# Tuning a minibinder against ATP synthase subunit epsilon

The surface this binder covers is a largely hydrophobic patch of strands, edged by loops and charged side chains. It belongs to F0F1 ATP synthase subunit epsilon from Micrococcales, and the binder is a three-helix, 69-residue miniprotein.

Target: MAAVLNVEVVSRESVVWQGEAKYVRARTAAGDIGVMAGHQPTLALLSEDGELVIDPVDGERKTARLHEGFLTVSNNRVVIAAKSADI

Starting binder: SKSKEIMRNILNEMKKQAEELRKAIENGDEEKIEKLIPNQPMSPEEFYDEFSSLMDDFFKAIEEEEEEQ

Structure prediction before any mutation:
């Protein structure tokens, strides 16, 4: 069984989504970042407006619109904090 | 509440990552900086300042909710 990402998406008010994923893609100030298990530790600033894509281990692809925030990757954990997130 | 504690723990984890970047900047460890924030158009110091500002905004929001109003 391949390793997976543990993903958390939070707003300032609550945890918006949490789950295991095969892949996450987000729009950052440095361009798009695509994350799979084994990704090196990384910090990123999210663009002012951009799409978040999550491919859950079980289930269909999720997409969301993110507005201003930040993202960290470490030890197969992806944490995304955005001021506005529509999932 | 339990939801706020979960969010605080999440933000503290992100803060640990930000501290690794801050230390790399302080030490002039350019290789580590490039690994942590590849291809950035802004300087590492500007990146850290903006990242910290966003983290502080999220921590502040949690503190306001903990006062239970």
């Amino acid at each position: 069984m391949a390793a997976v990402l543990n993903v958390e998406v939070v707003s300032r008010e609550s945890v918006v989504w949490q789950g295991e994923a095969k892949y996450v893609r987000a729009r950052t100030a440095a361009g798009d970042i695509g994350v799979m298990a084994g990704h090196q530790p990384t910090l990123a600033l999210l663009s002012e407006d951009g799409e978040l894509v999550i491919d859950p281990v079980d289930g269909e692809r999720k997409t969301a619109r993110l507005h201003e925030g930040f993202l960290t990757v470490s030890n197969n954990r992806v944490v995304i904090a955005a001021k506005s997130a529509d999932i | 509440s339990k939801s706020k504690e979960i969010m605080r723990n999440i933000l503290n984890e992100m803060k640990k990552q930000a501290e690794e970047l801050r230390k790399a900047i302080e030490n002039g460890d350019e290789e580590k900086i490039e690994k942590l924030i590849p291809n950035q158009p802004m300087s590492p110091e500007e990146f850290y300042d903006e990242f910290s500002s966003l983290m502080d905004d999220f921590f502040k929001a949690i503190e306001e909710e903990e006062e239970e109003q």

All structures and effects on binding here come from computation, with no experiment behind them. Each variant is built on and compared with the baseline, the best design so far. Target residues are labelled as such, and all others are the binder's.

## Arginine in place of Glu13, leucine for Ile37, asparagine for Phe47, valine for Glu50

Glu13 grazes target Arg77, while Ile37, Phe47 and Glu50 cover the target's Leu43–Leu45 strand. With these swaps, predicted affinity falls sharply.

Arg13 pairs with target Glu8 but sits near the like-charged target Arg77. Leu37 and Val50 keep their contacts, whereas Asn47 hardly reaches the strand. Losing the aromatic cover is a plausible cause, though it isn't isolated.

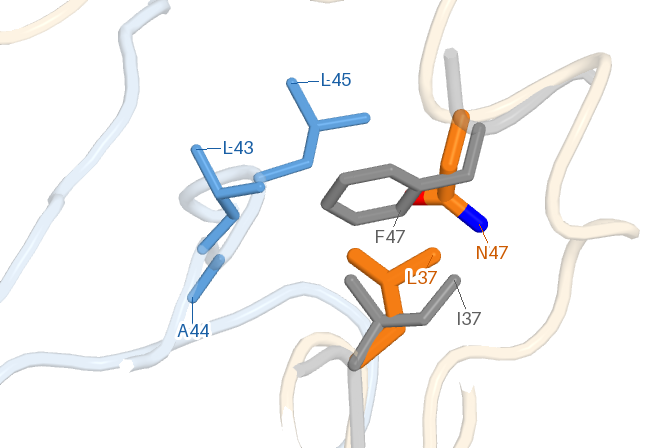
Asparagine in place of Phe47 and leucine in place of Ile37 (old side chains gray, new orange) beside target Leu43, Ala44 and Leu45 (blue). In every panel, a dashed line is a polar contact in that particular model; only those that persist from model to model count as bonds in the text.

## Isoleucine in place of Met14, arginine for Lys35, tyrosine for Leu54, tryptophan for Met55

Met14, Leu54 and Met55 surround target Phe70, and Lys35's backbone hydrogen-bonds to target Gln40. My guess from the modelling is that these swaps leave binding about unchanged.

Arg35 keeps the bond. Tyr54 additionally reaches target Leu45, Glu68 and Lys83, but Ile14 and Trp55 touch less than their predecessors, so gains and losses may cancel.

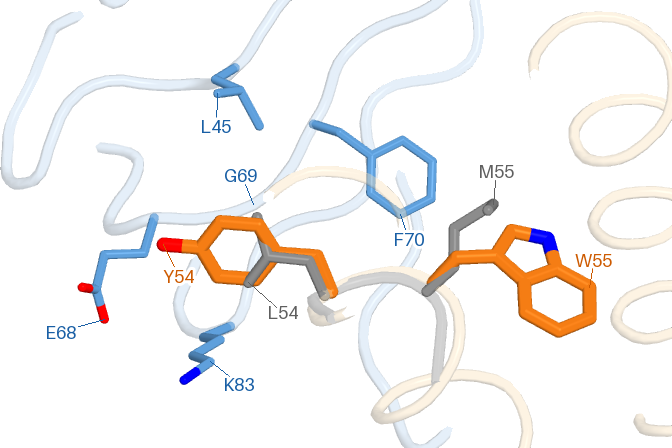
Tyrosine in place of Leu54 and tryptophan in place of Met55, with target Leu45, Glu68, Gly69, Phe70 and Lys83.

## Isoleucine in place of Leu54

Leu54, in helix 3, rests against target Gly69 and Phe70. Carrying isoleucine, the binder forms a weaker predicted interaction than the baseline.

The contacts are the same and don't explain it. Isoleucine branches next to the backbone, which may suit this helical site less well.

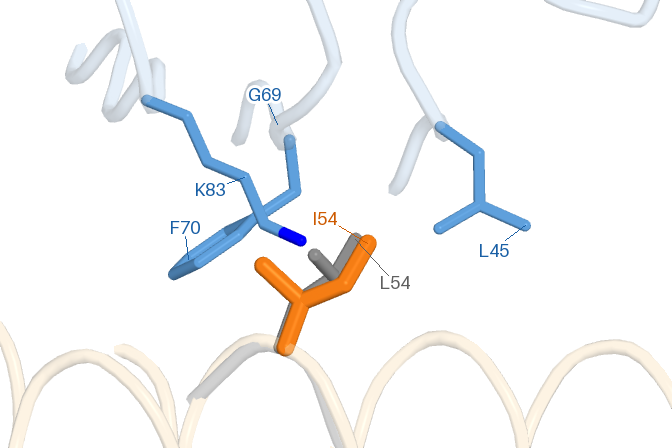
Isoleucine in place of Leu54, with target Gly69 and Phe70.

## Aspartate in place of Ser3

Ser3, early in helix 1, has no lasting target contact. The computed result is essentially unaltered binding.

Asp3 only skims target Ser14 and Val15. Small new contacts from Lys4 and Leu11 apparently add little.

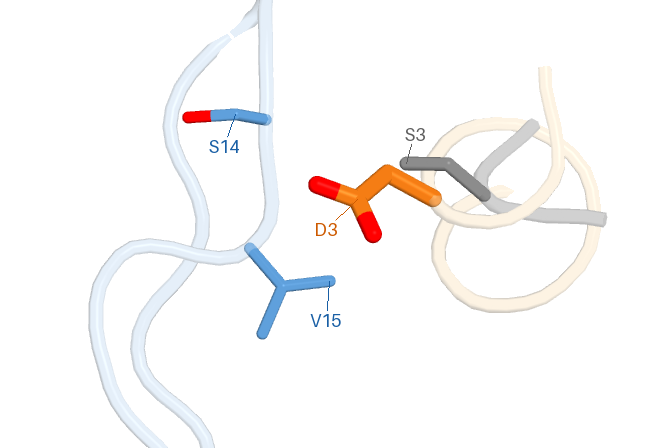
Aspartate in place of Ser3, with target Ser14 and Val15.

## Threonine in place of Leu54

This swap again removes the leucine lying on target Gly69 and Phe70. Predicted affinity decreases relative to the baseline.

Thr54 touches both, but Gln17 loses its hydrogen bond to target Val73, and Gln17 and Leu36 stop packing against target Leu43. Threonine shares isoleucine's beta branch, suggesting a shape problem.

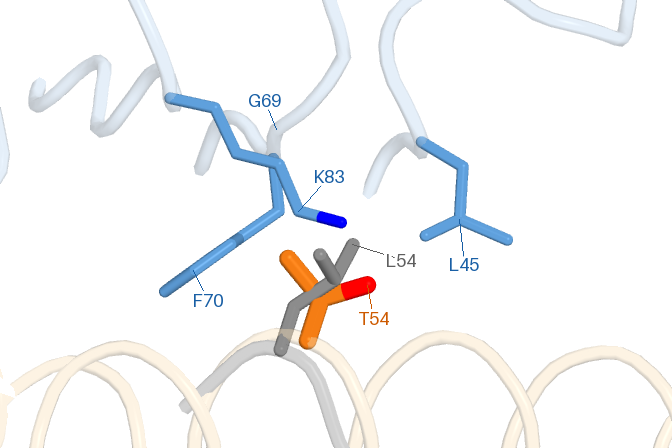
Threonine in place of Leu54, with target Gly69 and Phe70.

## Lysine in place of Glu13, leucine for Ala18, proline for Lys35, leucine for Phe47

Glu13 and Ala18 make only glancing contacts, Lys35 bonds to target Gln40, and Phe47 spans target Leu43 to Leu45. The binder bearing these swaps is predicted to engage less tightly than the baseline.

Pro35 retains the backbone bond and Leu18 adds little. Lys13 meets both target Glu8 and Arg77, and Leu47 holds only target Leu45. Charge repulsion or thinner packing could be responsible.

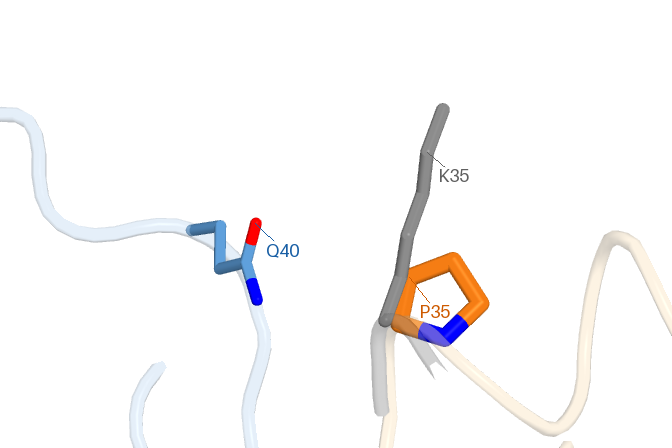
Proline in place of Lys35, with target Gln40.

## Tryptophan in place of Glu50

Glu50, in helix 3, leans on target Leu45. With tryptophan, modelled affinity falls.

The ring finds no additional partner. The contacts offer no explanation, although its bulk may be awkward here.

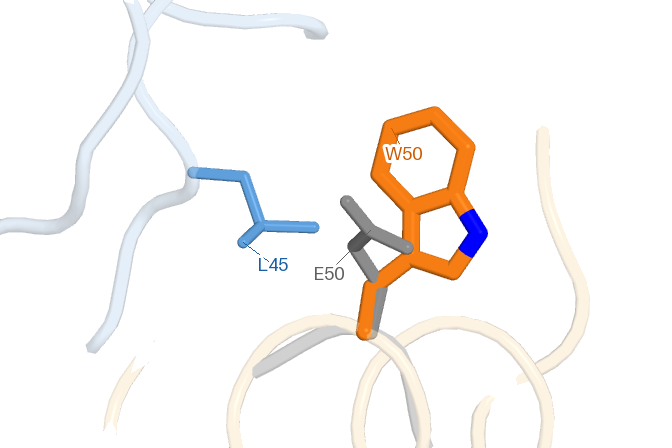
Tryptophan in place of Glu50, with target Leu45.

## Glutamate in place of Asp57

Asp57, in helix 3, forms a salt bridge with target Arg12. I'd expect from the model that this swap leaves binding about where it is.

The longer acid pairs with target Lys83 instead, seemingly an even trade.

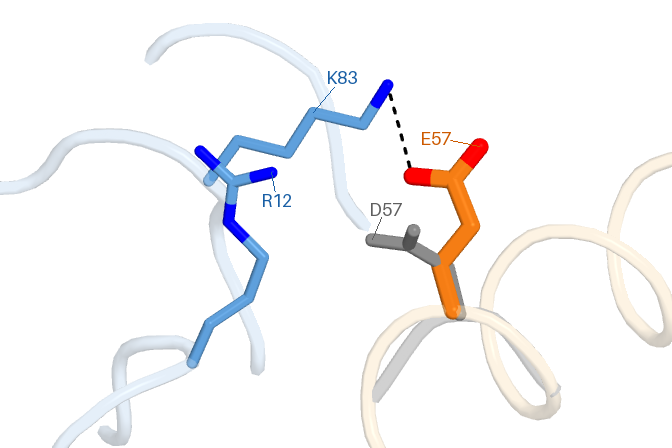
Glutamate in place of Asp57, with target Arg12 and Lys83.

## Asparagine in place of Gln17, tyrosine for Ile37, glutamate for Pro41, glutamine for Phe47

Gln17, Ile37 and Phe47 all touch target Leu43, Gln17 also bonds to the backbone of target Val73, and Pro41 sits on target Ala30. Carrying these swaps, the binder forms a far weaker predicted interaction than the baseline.

Asn17 bonds to target Thr72 instead, Tyr37 stays on target Leu43, Glu41 makes little contact, and Gln47 keeps only target Leu45. Polar replacements probably cover this hydrophobic area poorly, but no single swap can be blamed.

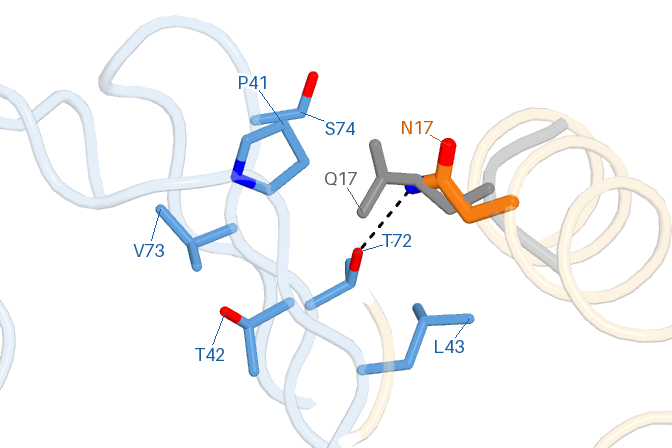
Asparagine in place of Gln17, with target Leu43, Thr72 and Val73.

## Methionine in place of Ile10, leucine for Glu13, lysine for Ala18, arginine for Leu54

Ile10 lies on target Glu8, Val10 and Val79, Glu13 and Ala18 are peripheral, and Leu54 meets target Gly69 and Phe70. Binding is computed to be weaker.

Met10 keeps the same partners, Leu13 leans on target Arg77, and Lys18 stays peripheral. Arg54 gains backbone hydrogen bonds and a salt bridge to target Glu68, while Asp57 loses its own bridge. The new polar contacts may not repay the cost of partly burying a charge.

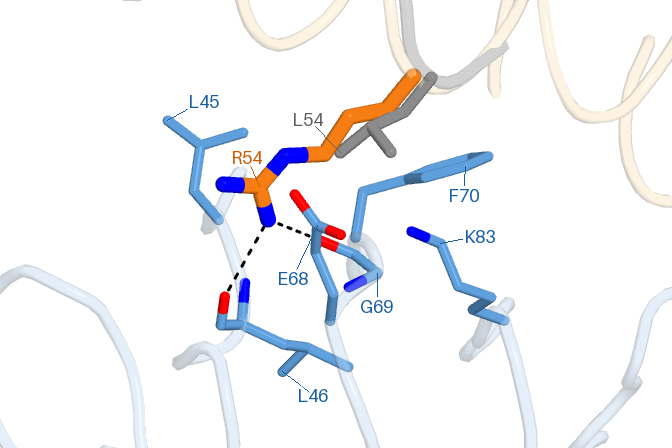
Arginine in place of Leu54, with target Leu46, Glu68, Gly69 and Phe70.

## Glutamine in place of Met7, asparagine for Leu36, valine for Phe47, tryptophan for Phe51

Met7 lies along the target's Arg12–Ser14 loop. Leu36 and both phenylalanines gather around target Leu43, with Phe51 also reaching target Leu45, Phe70 and Thr72. Against the baseline, predicted affinity decreases.

Gln7 hydrogen-bonds to the loop's backbone. However, Asn36 keeps only its backbone bond, Val47 scarcely makes contact, and Trp51 holds only target Phe70. The lost hydrophobic packing probably dominates.

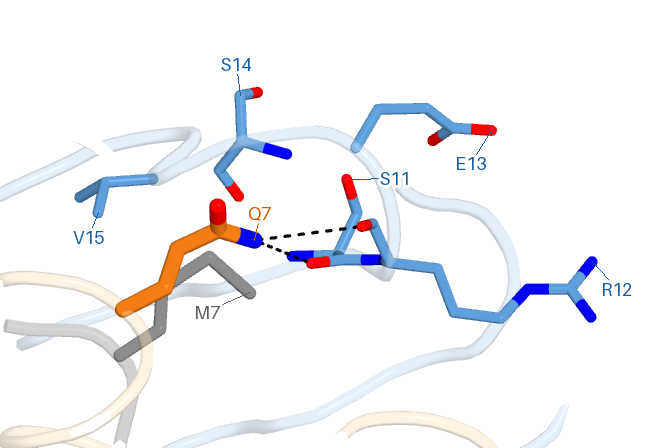
Glutamine in place of Met7, with target Ser11, Arg12 and Ser14.

## Aspartate in place of Ser3, leucine for Ile10, glutamine for Lys35, glutamate for Asp57

Ser3 is free, Ile10 touches target Glu8, Val10 and Val79, Lys35 bonds to target Gln40, and Asp57 pairs with target Arg12. The binder bearing these swaps is predicted to engage more tightly, and it becomes the baseline.

Asp3 and Gln35 hydrogen-bond to the backbone of target Val15 and Pro41 respectively, and Glu57 pairs with target Lys83. Leu10 gives up target Val10, which Met7 picks up. Asp3 and Glu57 are each neutral alone, so the gain may come from the other swaps or from the combination.

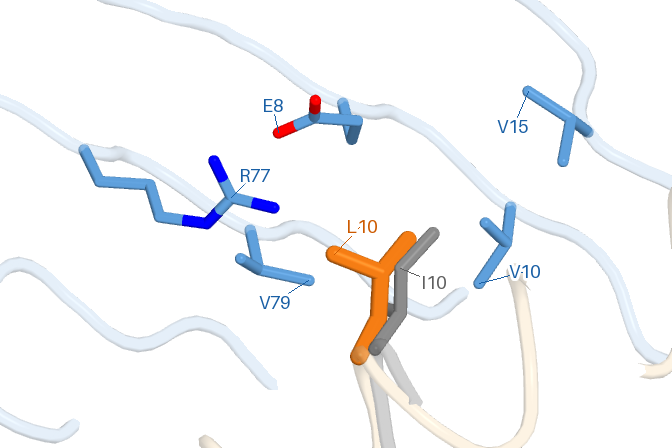
Leucine in place of Ile10, with target Glu8, Val10 and Val79.

## Leucine in place of Met55

Met55, in helix 3, touches target Phe70. With leucine, predicted affinity stays about level.

Leu55 keeps that contact, and although a few others drop away, either hydrophobic side chain seems adequate.

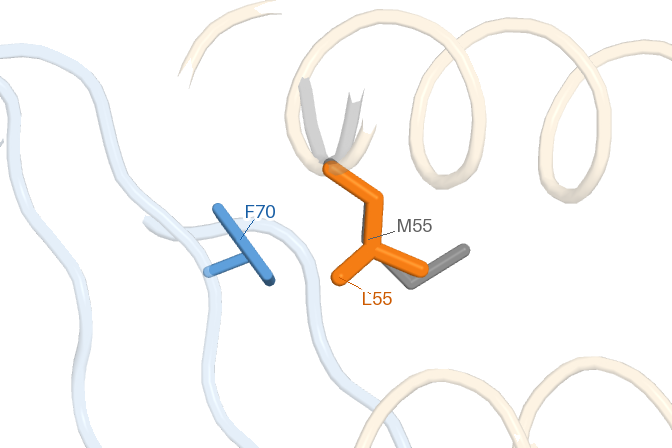
Leucine in place of Met55, with target Phe70.

## Isoleucine in place of Leu54, on the new baseline

Leu54 still sits against target Gly69 and Phe70. My reading of the prediction is that isoleucine weakens binding.

Once more the partners don't change, consistent with a subtle penalty for beta branching.

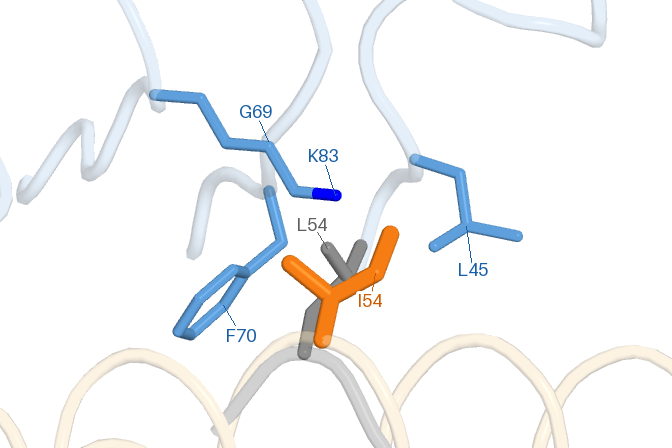
Isoleucine in place of Leu54, with target Gly69 and Phe70.

## Tryptophan in place of Ala18, valine for Ile37, methionine for Phe51, leucine for Glu57

Ala18 grazes target Leu43 and Ile37 rests on it. Phe51 now spans target Leu43 to Leu45 and Phe70, and Glu57 pairs with target Lys83. Carrying these swaps, the binder forms a much weaker modelled interaction than the baseline.

Trp18 gains nothing, Val37 keeps its contact, and Met51 loses target Ala44. Leu57 touches target Arg12 and Lys83 but cannot pair with their charges. Losing both a central ring and a salt bridge may explain the drop.

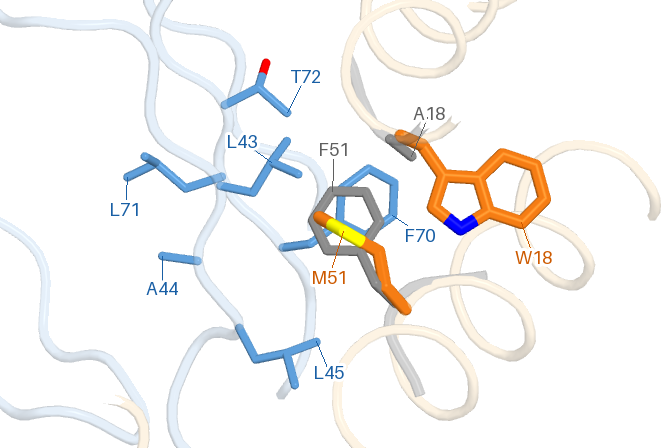
Methionine in place of Phe51 and tryptophan in place of Ala18, with target Leu43, Ala44, Leu45 and Phe70.

## Serine in place of Gln40

The binder's Gln40, in a loop, just brushes target Ala30. Computed binding is much the same.

Ser40 is equally distant, so this side chain probably contributes little.

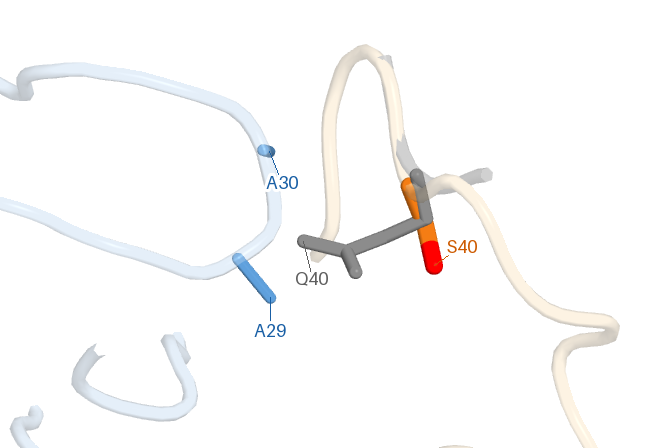
Serine in place of Gln40, with target Ala29 and Ala30.

## Arginine in place of Met7

Met7, in helix 1, touches target Val10 and the Arg12–Ser14 loop. Predicted affinity increases over the baseline, and the swap is carried forward.

Arg7 keeps most of that packing and hydrogen-bonds to the backbone of target Arg12, while Asp3 gains target Ser14. A long side chain with a polar tip likely suits this edge, since it can both pack and reach the loop's backbone.

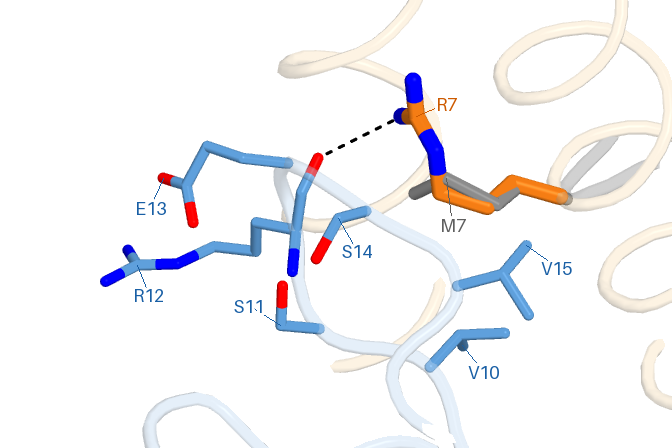
Arginine in place of Met7, with target Val10, Arg12, Glu13 and Ser14.

## Threonine in place of Met14, proline for Gln17, glycine for Asn39, leucine for Met55

Met14 reaches target Phe70, Leu71, Thr72, Val79 and Ala81, and Gln17 bonds to target Val73. Asn39 skims target Ala30, and Met55 touches target Phe70. The binder bearing these swaps is expected to engage less tightly than the baseline.

Thr14 loses target Leu71 and Ala81, and Pro17 loses the hydrogen bond and may distort helix 1. These are the likelier causes, since Gly39 stays peripheral and Leu55 is neutral alone on the previous baseline.

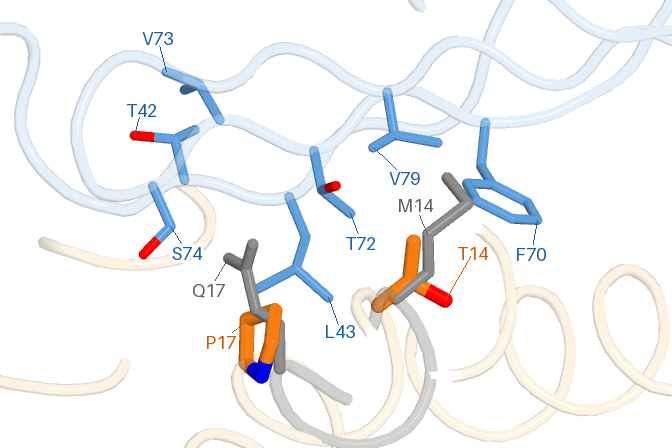
Threonine in place of Met14 and proline in place of Gln17, with target Leu43, Phe70, Thr72, Val73 and Val79.

## Alanine in place of Glu50

Glu50 still leans on target Leu45. With alanine, predicted affinity holds roughly steady.

Ala50 preserves the contact, suggesting that the acid group is dispensable.

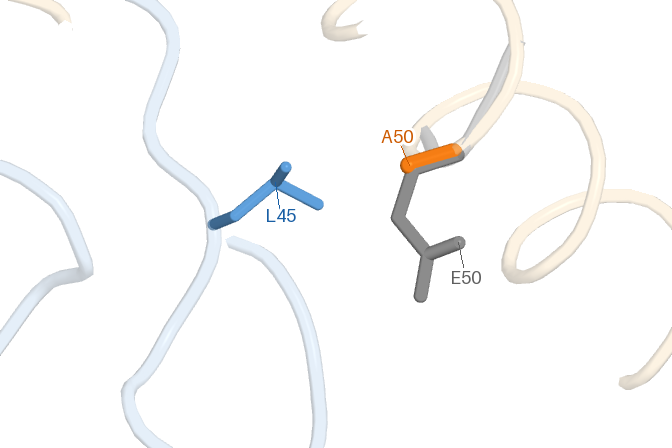
Alanine in place of Glu50, with target Leu45.

## What this target wants from a binder

The best design carries Asp3, Arg7, Leu10, Gln35 and Glu57. Its interface is confidently modelled, and its predicted binding is far stronger than the starting binder's.

Final binder: SKDKEIRRNLLNEMKKQAEELRKAIENGDEEKIEQLIPNQPMSPEEFYDEFSSLMDEFFKAIEEEEEEQ

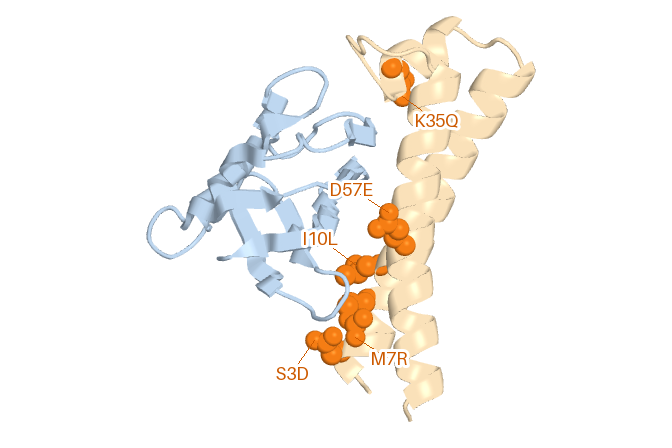
The final complex, with the target pale blue, the binder pale orange and the changed side chains as orange spheres.

The predictions favor hydrophobic cover over target Leu43, Leu45 and Phe70, supplied by Met14, Leu36, Ile37, Phe47, Phe51, Leu54 and Phe58. Every variant replacing Phe47 or Phe51 fares worse, though always alongside other swaps, and Phe58 is untested. Leucine is preferred to beta-branched residues at position 54, while position 55 accepts methionine or leucine.

Around the rim, they favor polar groups that reach the target's backbone: most clearly Arg7, with Asp3 and Gln17 making similar bonds. An acid at position 57 finds a partner in target Arg12 or Lys83. Positions 40 and 50 tolerate small side chains. The changes to avoid are tryptophan at 50, isoleucine or threonine at 54 and, less certainly, a positive charge at 13 or proline at 17.